The target is a putative pre-16S rRNA nuclease, or possibly one domain of it. The site combines a strand running from Gln102 to Ile106, nearby strand residues Trp3 and His55, a helix carrying Arg76 through Lys84, and a second helix carrying Arg148 and Thr149.

Target sequence: MVWLGVDLGNARVGLALSDPELTFAHPAGNIHVAGDYFFAIDEVLNVIEDEHVDHVIVGLPLQMDGTEGKSAKKARRWAANLEKRLQAESEDSDSTEYQIPQVSLIDERLTTVSAHRQLFEAHKASNKHRPVVDQQSAVVILQTALDRTREQ

The binder is a nanobody, numbered sequentially along its chain rather than by an antibody scheme.

Starting binder: EVQLQASGGGLVQAGGSLRLSCAASGRNASKYGMAWFRQAPGKEREFVTAIDYIGLVTSYTDSVKGRFTISRDNAKNTVYLEMNSLKPEDTAVYYCATIKQLSLLLLAREEAYDYWGQGTQVTVSS

Predicted complex (target, then binder):
């Protein structure tokens, strides 16, 4: 069982996946969208099924002062729609004990943490191309959530 | 079974602040989502805010946005509600509740929550 990180962008939706032990996040590609990331929902559902995801962490783009603008409200609607789609799939299941993957939102301001810096420093020494910004954002989103489980 | 103890209520003048606590105990209590509801005199219990088991997903009813902040300390199995700029209409008994898996679709439905605290009274005088 792994976790999925999602960075919602108007051009691309960035993805990250965890290891099964829920320790580290890694880049997992991008979904190209035509200006509206609601088009990515079907592909995200496929990733959830194929990778056996049990928790989805979606970035919440709050304004600098912590208030919710149009982008944050849209992200909330996207996450709720994903959950609704997951519920619809579970109702088609023969199992009465199926529990859909949890869908959670994370304040992206909380995701500027040292985990991203640590990944940056590791890649700096190798002179390798770094992941594109969207995938880096998804990794930071997911890593922040993983780190919070370790605080327990 | 999860047991919940809400505390921190009291009497405060309008514009003041209070911090409510909801301490959870029991098997796997740290793995539950938590929400605050409130019930004003003569009214139905209404959703205030919720937080998942890792401290993500804060949703607020519109009347409290910008004034209330939910947080949690999983080391203490405690969820907090920081209430600022309090108004007389915030007067209510505040209840905390838990659910095994927090649902974005069912946040405000009290029927979705498994365990409830006994509540703490908040009174805001004008």
């Amino acid at each position: 069982m792994v976790w999925l990180g999602v960075d919602l962008g108007n051009a691309r939706v960035g993805l990250a996946l965890s290891d099964p032990e829920l320790t580290f996040a890694h880049p997992a590609g991008n979904i190209h969208v035509a200006g509206d990331y609601f088009f990515a929902i079907d592909e995200v559902l496929n990733v959830i099924e194929d990778e056996h995801v049990d928790h989805v962490i979606v970035g919440l783009p709050l304004q600098m002062d912590g208030t919710e603008g149009k982008s944050a409200k849209k992200a909330r609607r996207w996450a709720a729609n994903l959950e609704k789609r997951l519920q619809a799939e579970s109702e088609d299941s023969d199992s009465t004990e199926y529990q859909i993957p949890q869908v959670s939102l994370i304040d992206e301001r909380l995701t500027t943490v040292s985990a991203h810096r640590q990944l940056f420093e590791a890649h700096k020494a190798s002179n390798k191309h770094r992941p594109v910004v969207d995938q880096q954002s998804a990794v930071v989103i997911l890593q922040t959530a993983l780190d919070r489980t370790r605080e327990q | 079974e999860v047991q919940l103890q809400a505390s921190g209520g009291g009497l405060v003048q309008a514009g003041g602040s209070l911090r409510l606590s909801c301490a959870a105990s029991g098997r796997n209590a740290s793995k539950y989502g938590m929400a605050w509801f409130r019930q004003a005199p003569g009214k139905e219990r209404e959703f205030v805010t919720a937080i998942d088991y890792i401290g993500l997903v804060t949703s607020y009813t519109d009347s409290v946005k910008g004034r209330f902040t939910i947080s949690r300390d999983n080391a203490k199995n405690t969820v907090y509600l920081e209430m600022n700029s309090l108004k007389p209409e915030d007067t209510a008994v505040y209840y905390c509740a838990t659910i095994k898996q927090l649902s974005l679709l069912l946040l405000a439905r009290e029927e979705a929550y498994d365990y409830w605290g006994q509540g703490t009274q908040v009174t805001v005088s004008s």

None of these binders has been made or tested; all structures and binding effects are computed.

At the start, the binder's CDR2 loop lies against the target's strands, with Asp52 hydrogen bonding to target Ser104 and Leu56 packing against target Ile106, Ala145 and Arg148. CDR3 reaches the helix around target Glu83. Each round applies one or more swaps to the running best and is compared with it.

If the binder takes I54L, S103D, L104K and L105I together, its complex with the target is predicted to form far less readily. No reliable pose emerges. Originally, Ile54 in CDR2 rests on target Trp3, His55 and Thr149, while CDR3 residues 103 to 105 all hydrogen bond to target Glu83. Asp103 would put a negative charge beside that glutamate, and Lys104 a positive one in a greasy spot. Either could hurt, but the swaps cannot be separated.

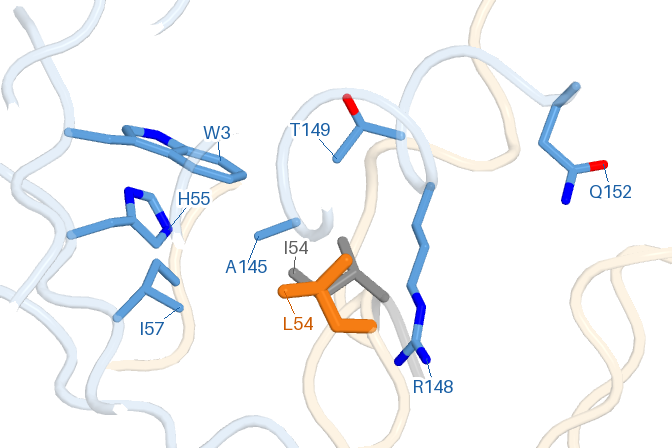
I54L beside target Trp3, His55 and Thr149, with the old side chain gray, the new one orange and the target's residues blue. Each close-up shows one of several predicted models, with close polar atoms joined by dashes; the description keeps to bonds found in a majority of the models.

The CDR2 swap I54F leaves predicted binding about as it is. Phenylalanine covers the same target residues as isoleucine, while binder Gln101 stops packing against target Gln99. The patch seems to accept a larger hydrophobic group without rewarding it, and Ile54 stays.

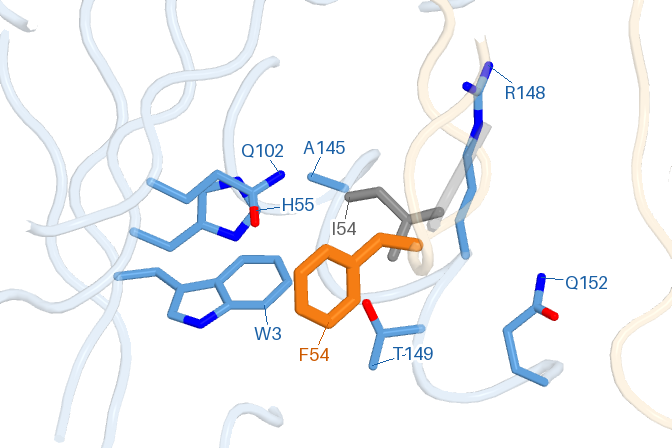
I54F with target Trp3, His55 and Thr149.

The computed effect of L104F, in CDR3, is strongly detrimental. Binder Leu104 nestles against target Ala79 and Val103, between helix and strand, and its backbone hydrogen bonds to Glu83. With phenylalanine, the binder has no dependable placement. Both side chains are hydrophobic, so the likely problem is fitting a broad, rigid ring into this space.

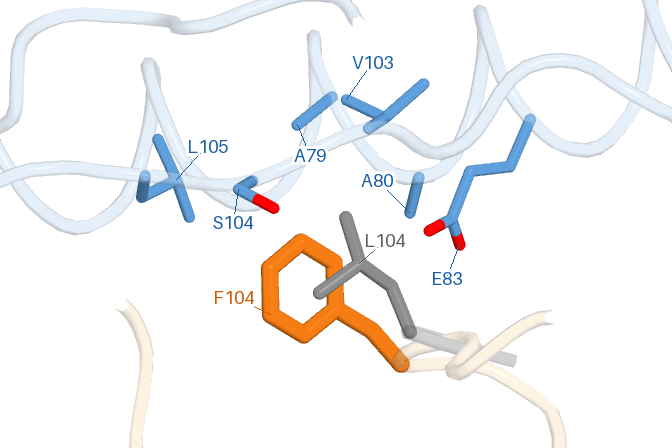
L104F with target Ala79, Glu83 and Val103.

With Y53D in CDR2, the complex is expected to form far less readily. Tyr53 only grazes target Trp3, His55 and Gln102, yet the aspartate variant finds no convincing pose. Those light contacts hardly explain the loss, though a short, charged side chain may be costly to shield from water here.

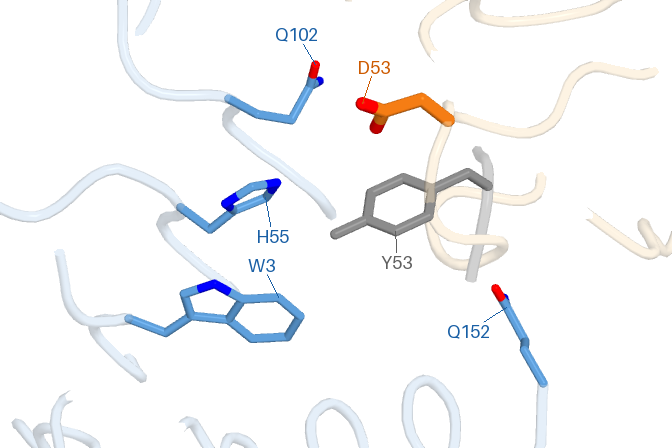
Y53D with target Trp3, His55 and Gln102.

Combining V57T in CDR2 with L102G, L106R and R109E in CDR3 greatly weakens predicted binding. The pose becomes uncertain. Binder Val57 had packed against target Ser104 and Leu102 had brushed target Gln102, while the other two positions had no lasting contact. Glycine may loosen the loop and the charge changes may reshape it, but no single cause stands out.

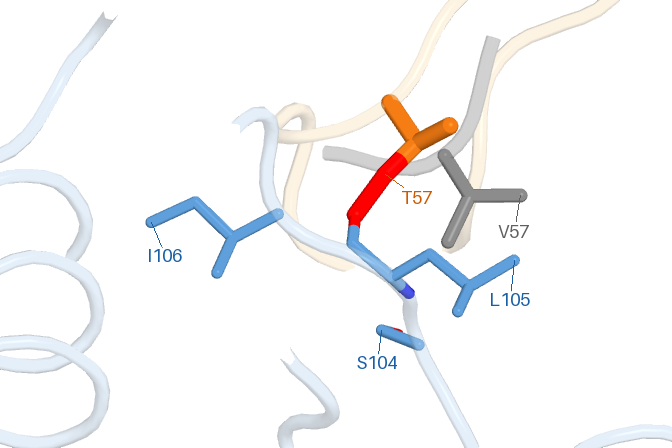
V57T with target Ser104, Leu105 and Ile106.

The modelled effect of Y53N, V57Y and L105H together is strongly unfavorable. No trustworthy pose results. Binder Leu105 had lain across target Ala80, Glu83 and Lys84, where a more polar histidine may pack less well. Tyrosine could also crowd the strand where Val57 sat.

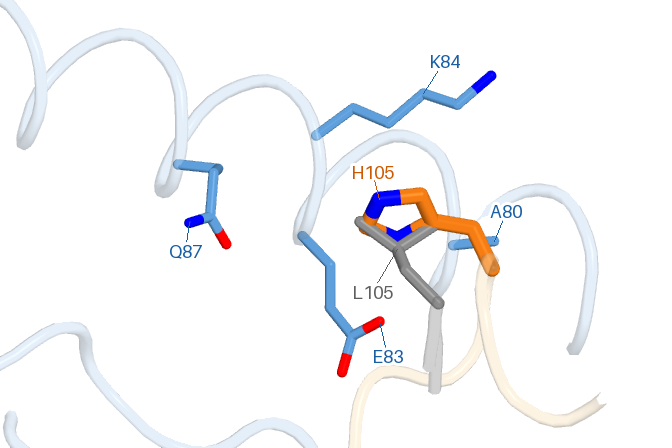
L105H with target Ala80, Glu83 and Lys84.

If the binder receives T58S in CDR2 and Q101K, L106T and A108E in CDR3, the complex is predicted to form more readily. This becomes the running best. Ser58 keeps the backbone hydrogen bond to target Arg76, an interaction that needs no particular side chain. Lys101 still bonds to the backbone of target Ile100 but gives up glutamine's contacts with Gln99 and Gln102, and binder Leu105 loses its backbone bond to Glu83. Positions 106 and 108 remain off the interface. The contacts do not explain the gain, which belongs to the swaps as a group.

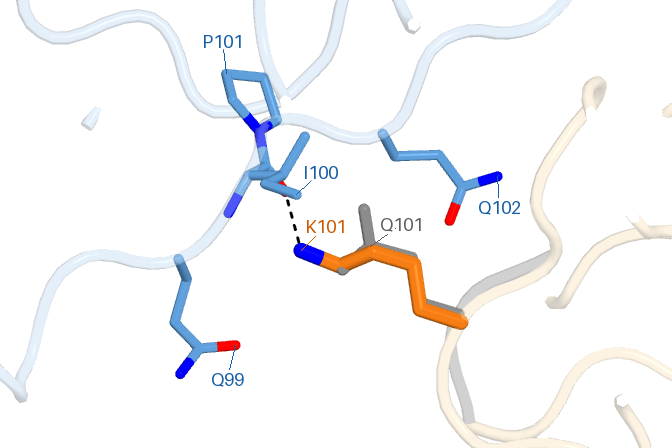
Q101K with target Gln99, Ile100 and Gln102.

The set Y53L, I54S and L104I sharply weakens computed binding. No settled pose remains. In the running best, Tyr53 leans on target His55, Ile54 on Trp3 and Thr149, and Leu104 on Ala79, Val103 and Glu83. Serine would remove much of the hydrophobic cover at 54, while isoleucine branches closer to the backbone than leucine and may fit differently at 104.

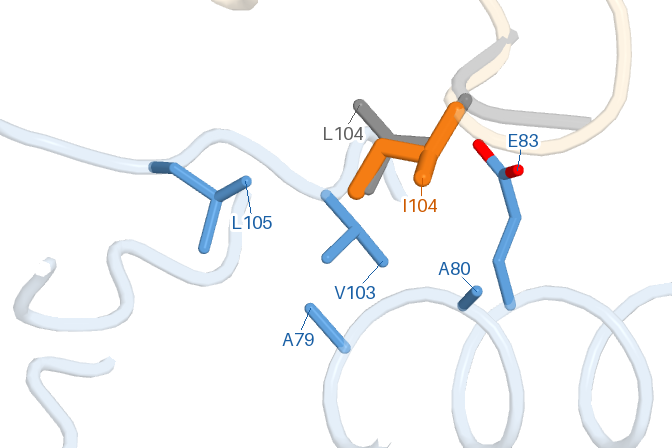
L104I with target Ala79, Glu83 and Val103.

The predicted effect of Y53W alone is detrimental. Tryptophan keeps tyrosine's packing on target His55 and extends it to Trp3, so touching more of the target is no guarantee of improvement. The bulkier ring may carry a cost in fit that the contacts do not reveal.

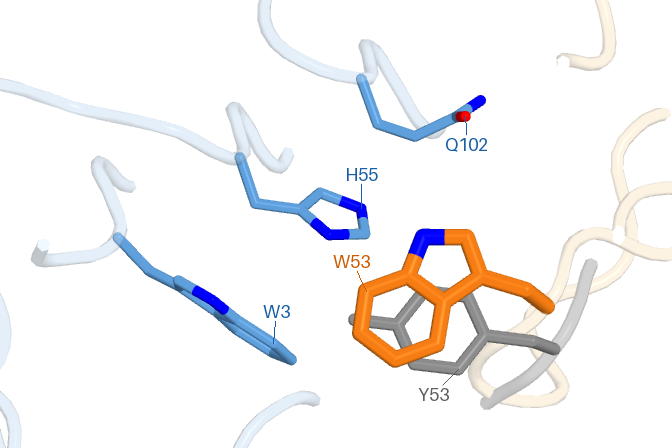
Y53W with target Trp3, His55 and Gln102.

With V57I, S58T, L102M and L105Y, the complex is expected to form far less readily. The variant cannot be placed reliably. Binder Val57 and Leu102 had only skimmed the target, and threonine at 58 already supported the Arg76 bond in the starting design. A tyrosine ring replacing Leu105 against the target helix is therefore a plausible suspect, though an unproven one.

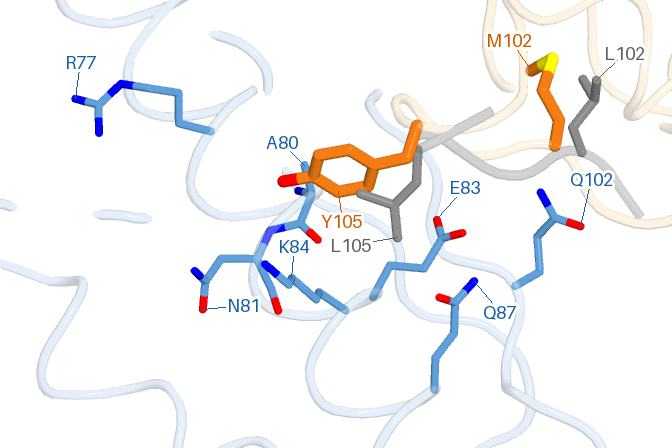
L105Y and L102M, laid onto the earlier design's pose, with target Ala80, Glu83, Lys84 and Gln102.

Together, D52N in CDR2 and L105V and E110P in CDR3 strengthen predicted binding. All three are carried forward. Asn52 keeps the hydrogen bond to target Ser104 without aspartate's charge, which may make it easier to bury. Val105 lets go of target Ala80 but still packs on Glu83 and Lys84. Position 110 stays clear of the target, though proline could stiffen the loop. Which swap matters most is unresolved.

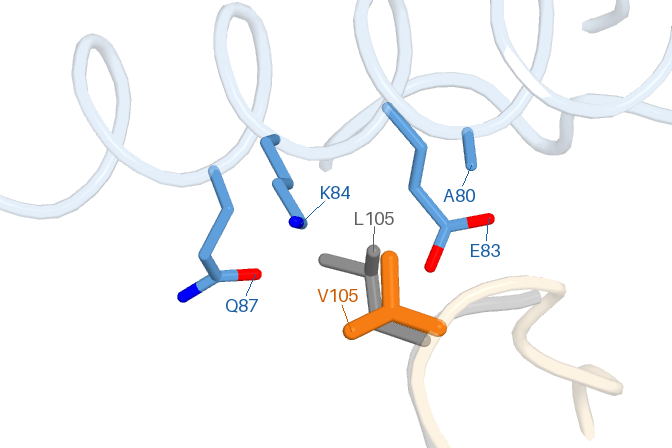
L105V with target Ala80, Glu83 and Lys84.

The computed effect of Y53R, S58N, S59A and K101G is a large loss. No credible pose is found. Before these swaps, Tyr53 packs on target His55, Ser58 bonds to Arg76 with Ser59 just reaching it, and Lys101 bonds to the backbone of Ile100. Arginine brings a long, charged group to 53, while glycine strips the side chain from 101, so both loops may be disturbed.

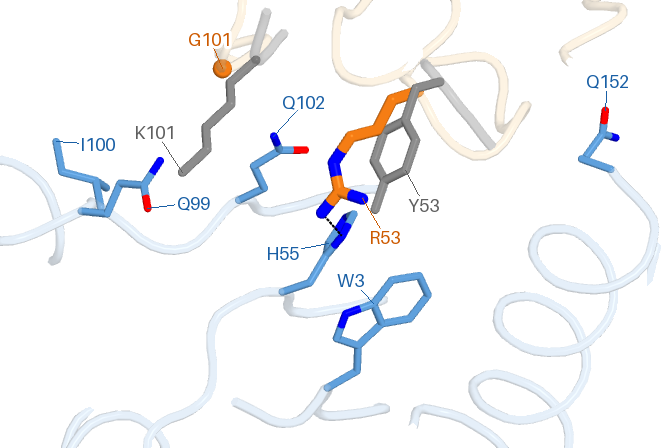
Y53R and K101G with target Trp3, His55, Ile100 and Gln102.

If CDR3 takes K101S, S103T and V105L, the complex is predicted to form far less readily. Ser101 loses the bond to target Ile100 and merely brushes Gln102. Thr103 packs against Glu83 where serine had hydrogen bonded to it. Leu105 regains its backbone bond to Glu83, and binder Leu104 adds packing there, but these evidently do not compensate. Leucine at 105 served in earlier designs, so suspicion leans toward the other swaps.

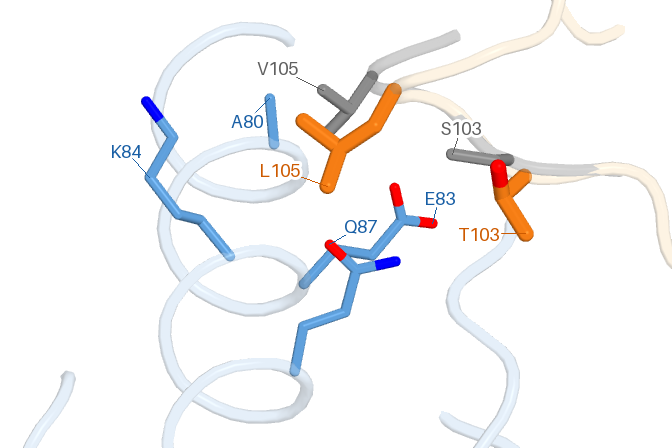
V105L and S103T with target Ala80, Glu83 and Lys84.

The CDR2 swap Y53Q strengthens modelled binding. It joins the running best. Glutamine trades tyrosine's packing on target His55 for a hydrogen bond to target Gln102, while binder Lys101 loses its bond to Ile100. Because the swap comes alone, it earns the credit. A neutral, flexible amide seems to reach a polar partner here, without aspartate's charge or tryptophan's bulk.

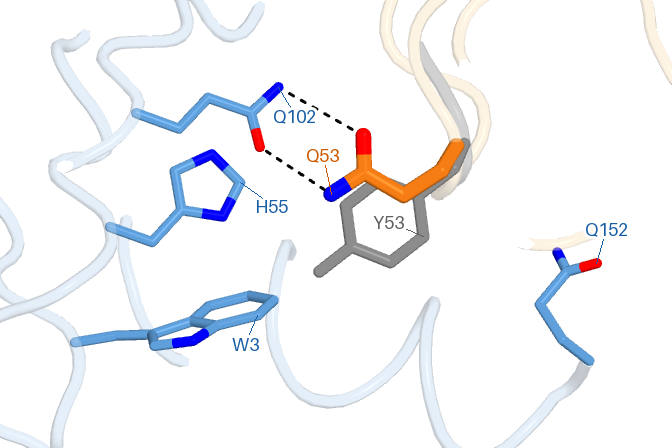
Y53Q with target Trp3, His55 and Gln102.

The predicted effect of S103Y, in CDR3, is roughly neutral. Tyrosine gives up serine's hydrogen bond to target Glu83, but packs against Glu83, Ile100 and Gln102 and bonds to the Ile100 backbone. Binder Val105 gains a backbone bond to Glu83, while binder Leu104 loses touch with target Leu105. The gains and losses appear to cancel, suggesting that the serine bond is replaceable. Ser103 stays.

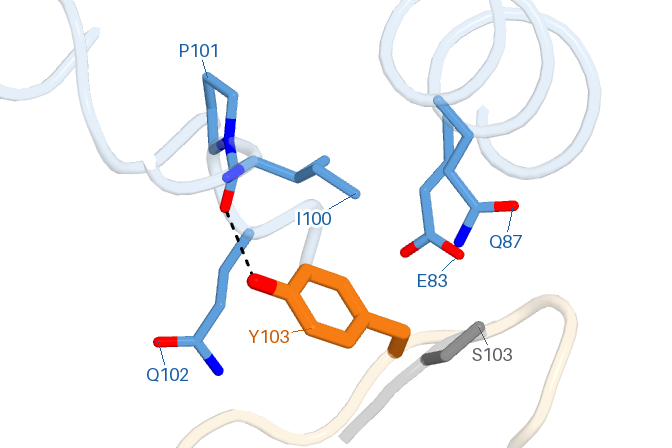
S103Y with target Glu83, Ile100 and Gln102.

With N52S, Q53F and S58N in CDR2, the complex is expected to form far less readily. Ser52 no longer holds target Ser104, and Phe53 packs on Trp3 instead of bonding to Gln102. Asn58 preserves the backbone bond to Arg76, and binder Lys101 recovers its bond to Ile100. Losing the neighboring hydrogen bonds to the target strand is the likeliest explanation.

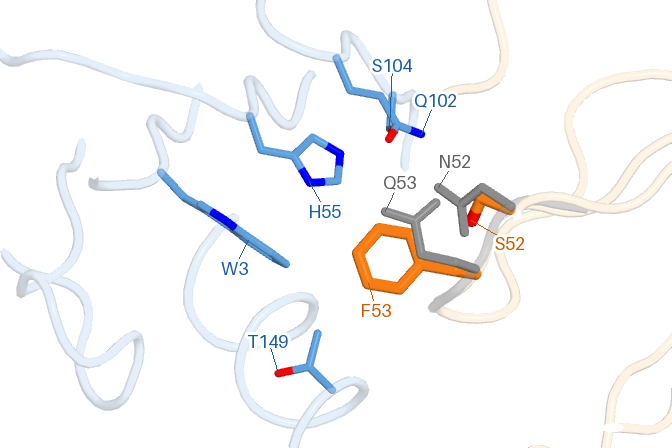
Q53F and N52S with target Trp3, Gln102 and Ser104.

The combination N52Q, Q53T, I54Y and L104V greatly weakens predicted binding. No reliable pose survives. The swaps lengthen the side chain that bonds to target Ser104, shorten the one that reaches Gln102, and put a polar ring against Trp3 and Thr149. Valine may also be too short to fill leucine's place among target Ala79, Val103 and Leu105. Any of these could contribute.

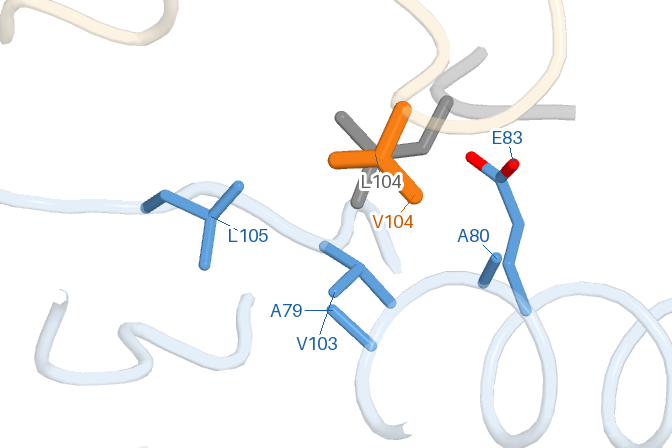
L104V with target Ala79, Val103 and Leu105.

The best design overall is the one reached with Y53Q. It carries D52N, Y53Q, T58S, Q101K, L105V, L106T, A108E and E110P, and is predicted to bind far better than the start, with a confidently modelled interface.

Final binder: EVQLQASGGGLVQAGGSLRLSCAASGRNASKYGMAWFRQAPGKEREFVTAINQIGLVSSYTDSVKGRFTISRDNAKNTVYLEMNSLKPEDTAVYYCATIKKLSLVTLERPEAYDYWGQGTQVTVSS

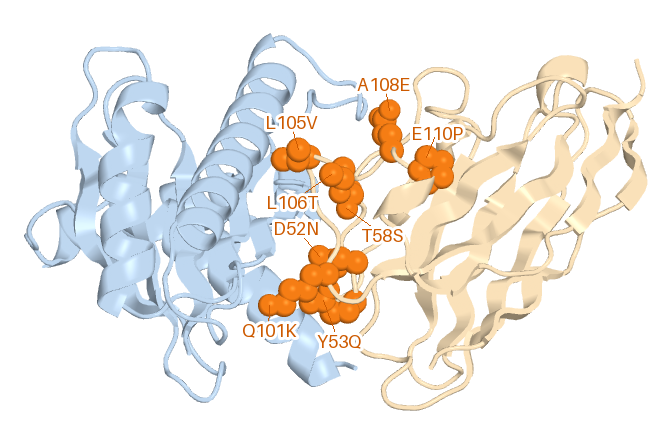
The whole final complex, with the target pale blue, the binder pale orange and side chains that differ from the start as orange spheres.

Against this target, the predictions favor neutral amides facing the strand: binder Asn52 for target Ser104 and Gln53 for target Gln102, the latter supported by a lone swap. Beside them, binder position 54 suits a hydrophobic residue, isoleucine or phenylalanine, over target Trp3 and Thr149. Binder Leu56 packs on target Ile106 and Arg148, and framework Asn74 bonds to target Gln152, though neither was varied. Position 58 holds target Arg76 through its backbone, with serine or threonine.

In CDR3, the predictions favor keeping Leu104 between the target's helix and strand, since every variant that replaced it lost its pose, although only phenylalanine was tried alone. Binder position 105 suits valine or leucine against target Glu83 and Lys84, position 103 accepts serine or tyrosine beside Glu83, and Lys101 rests on target Gln102. The clearest things to avoid are aspartate or tryptophan at 53 and phenylalanine at 104. More tentatively, the predictions disfavor very small residues at 52, 54 and 101, and rings at 105.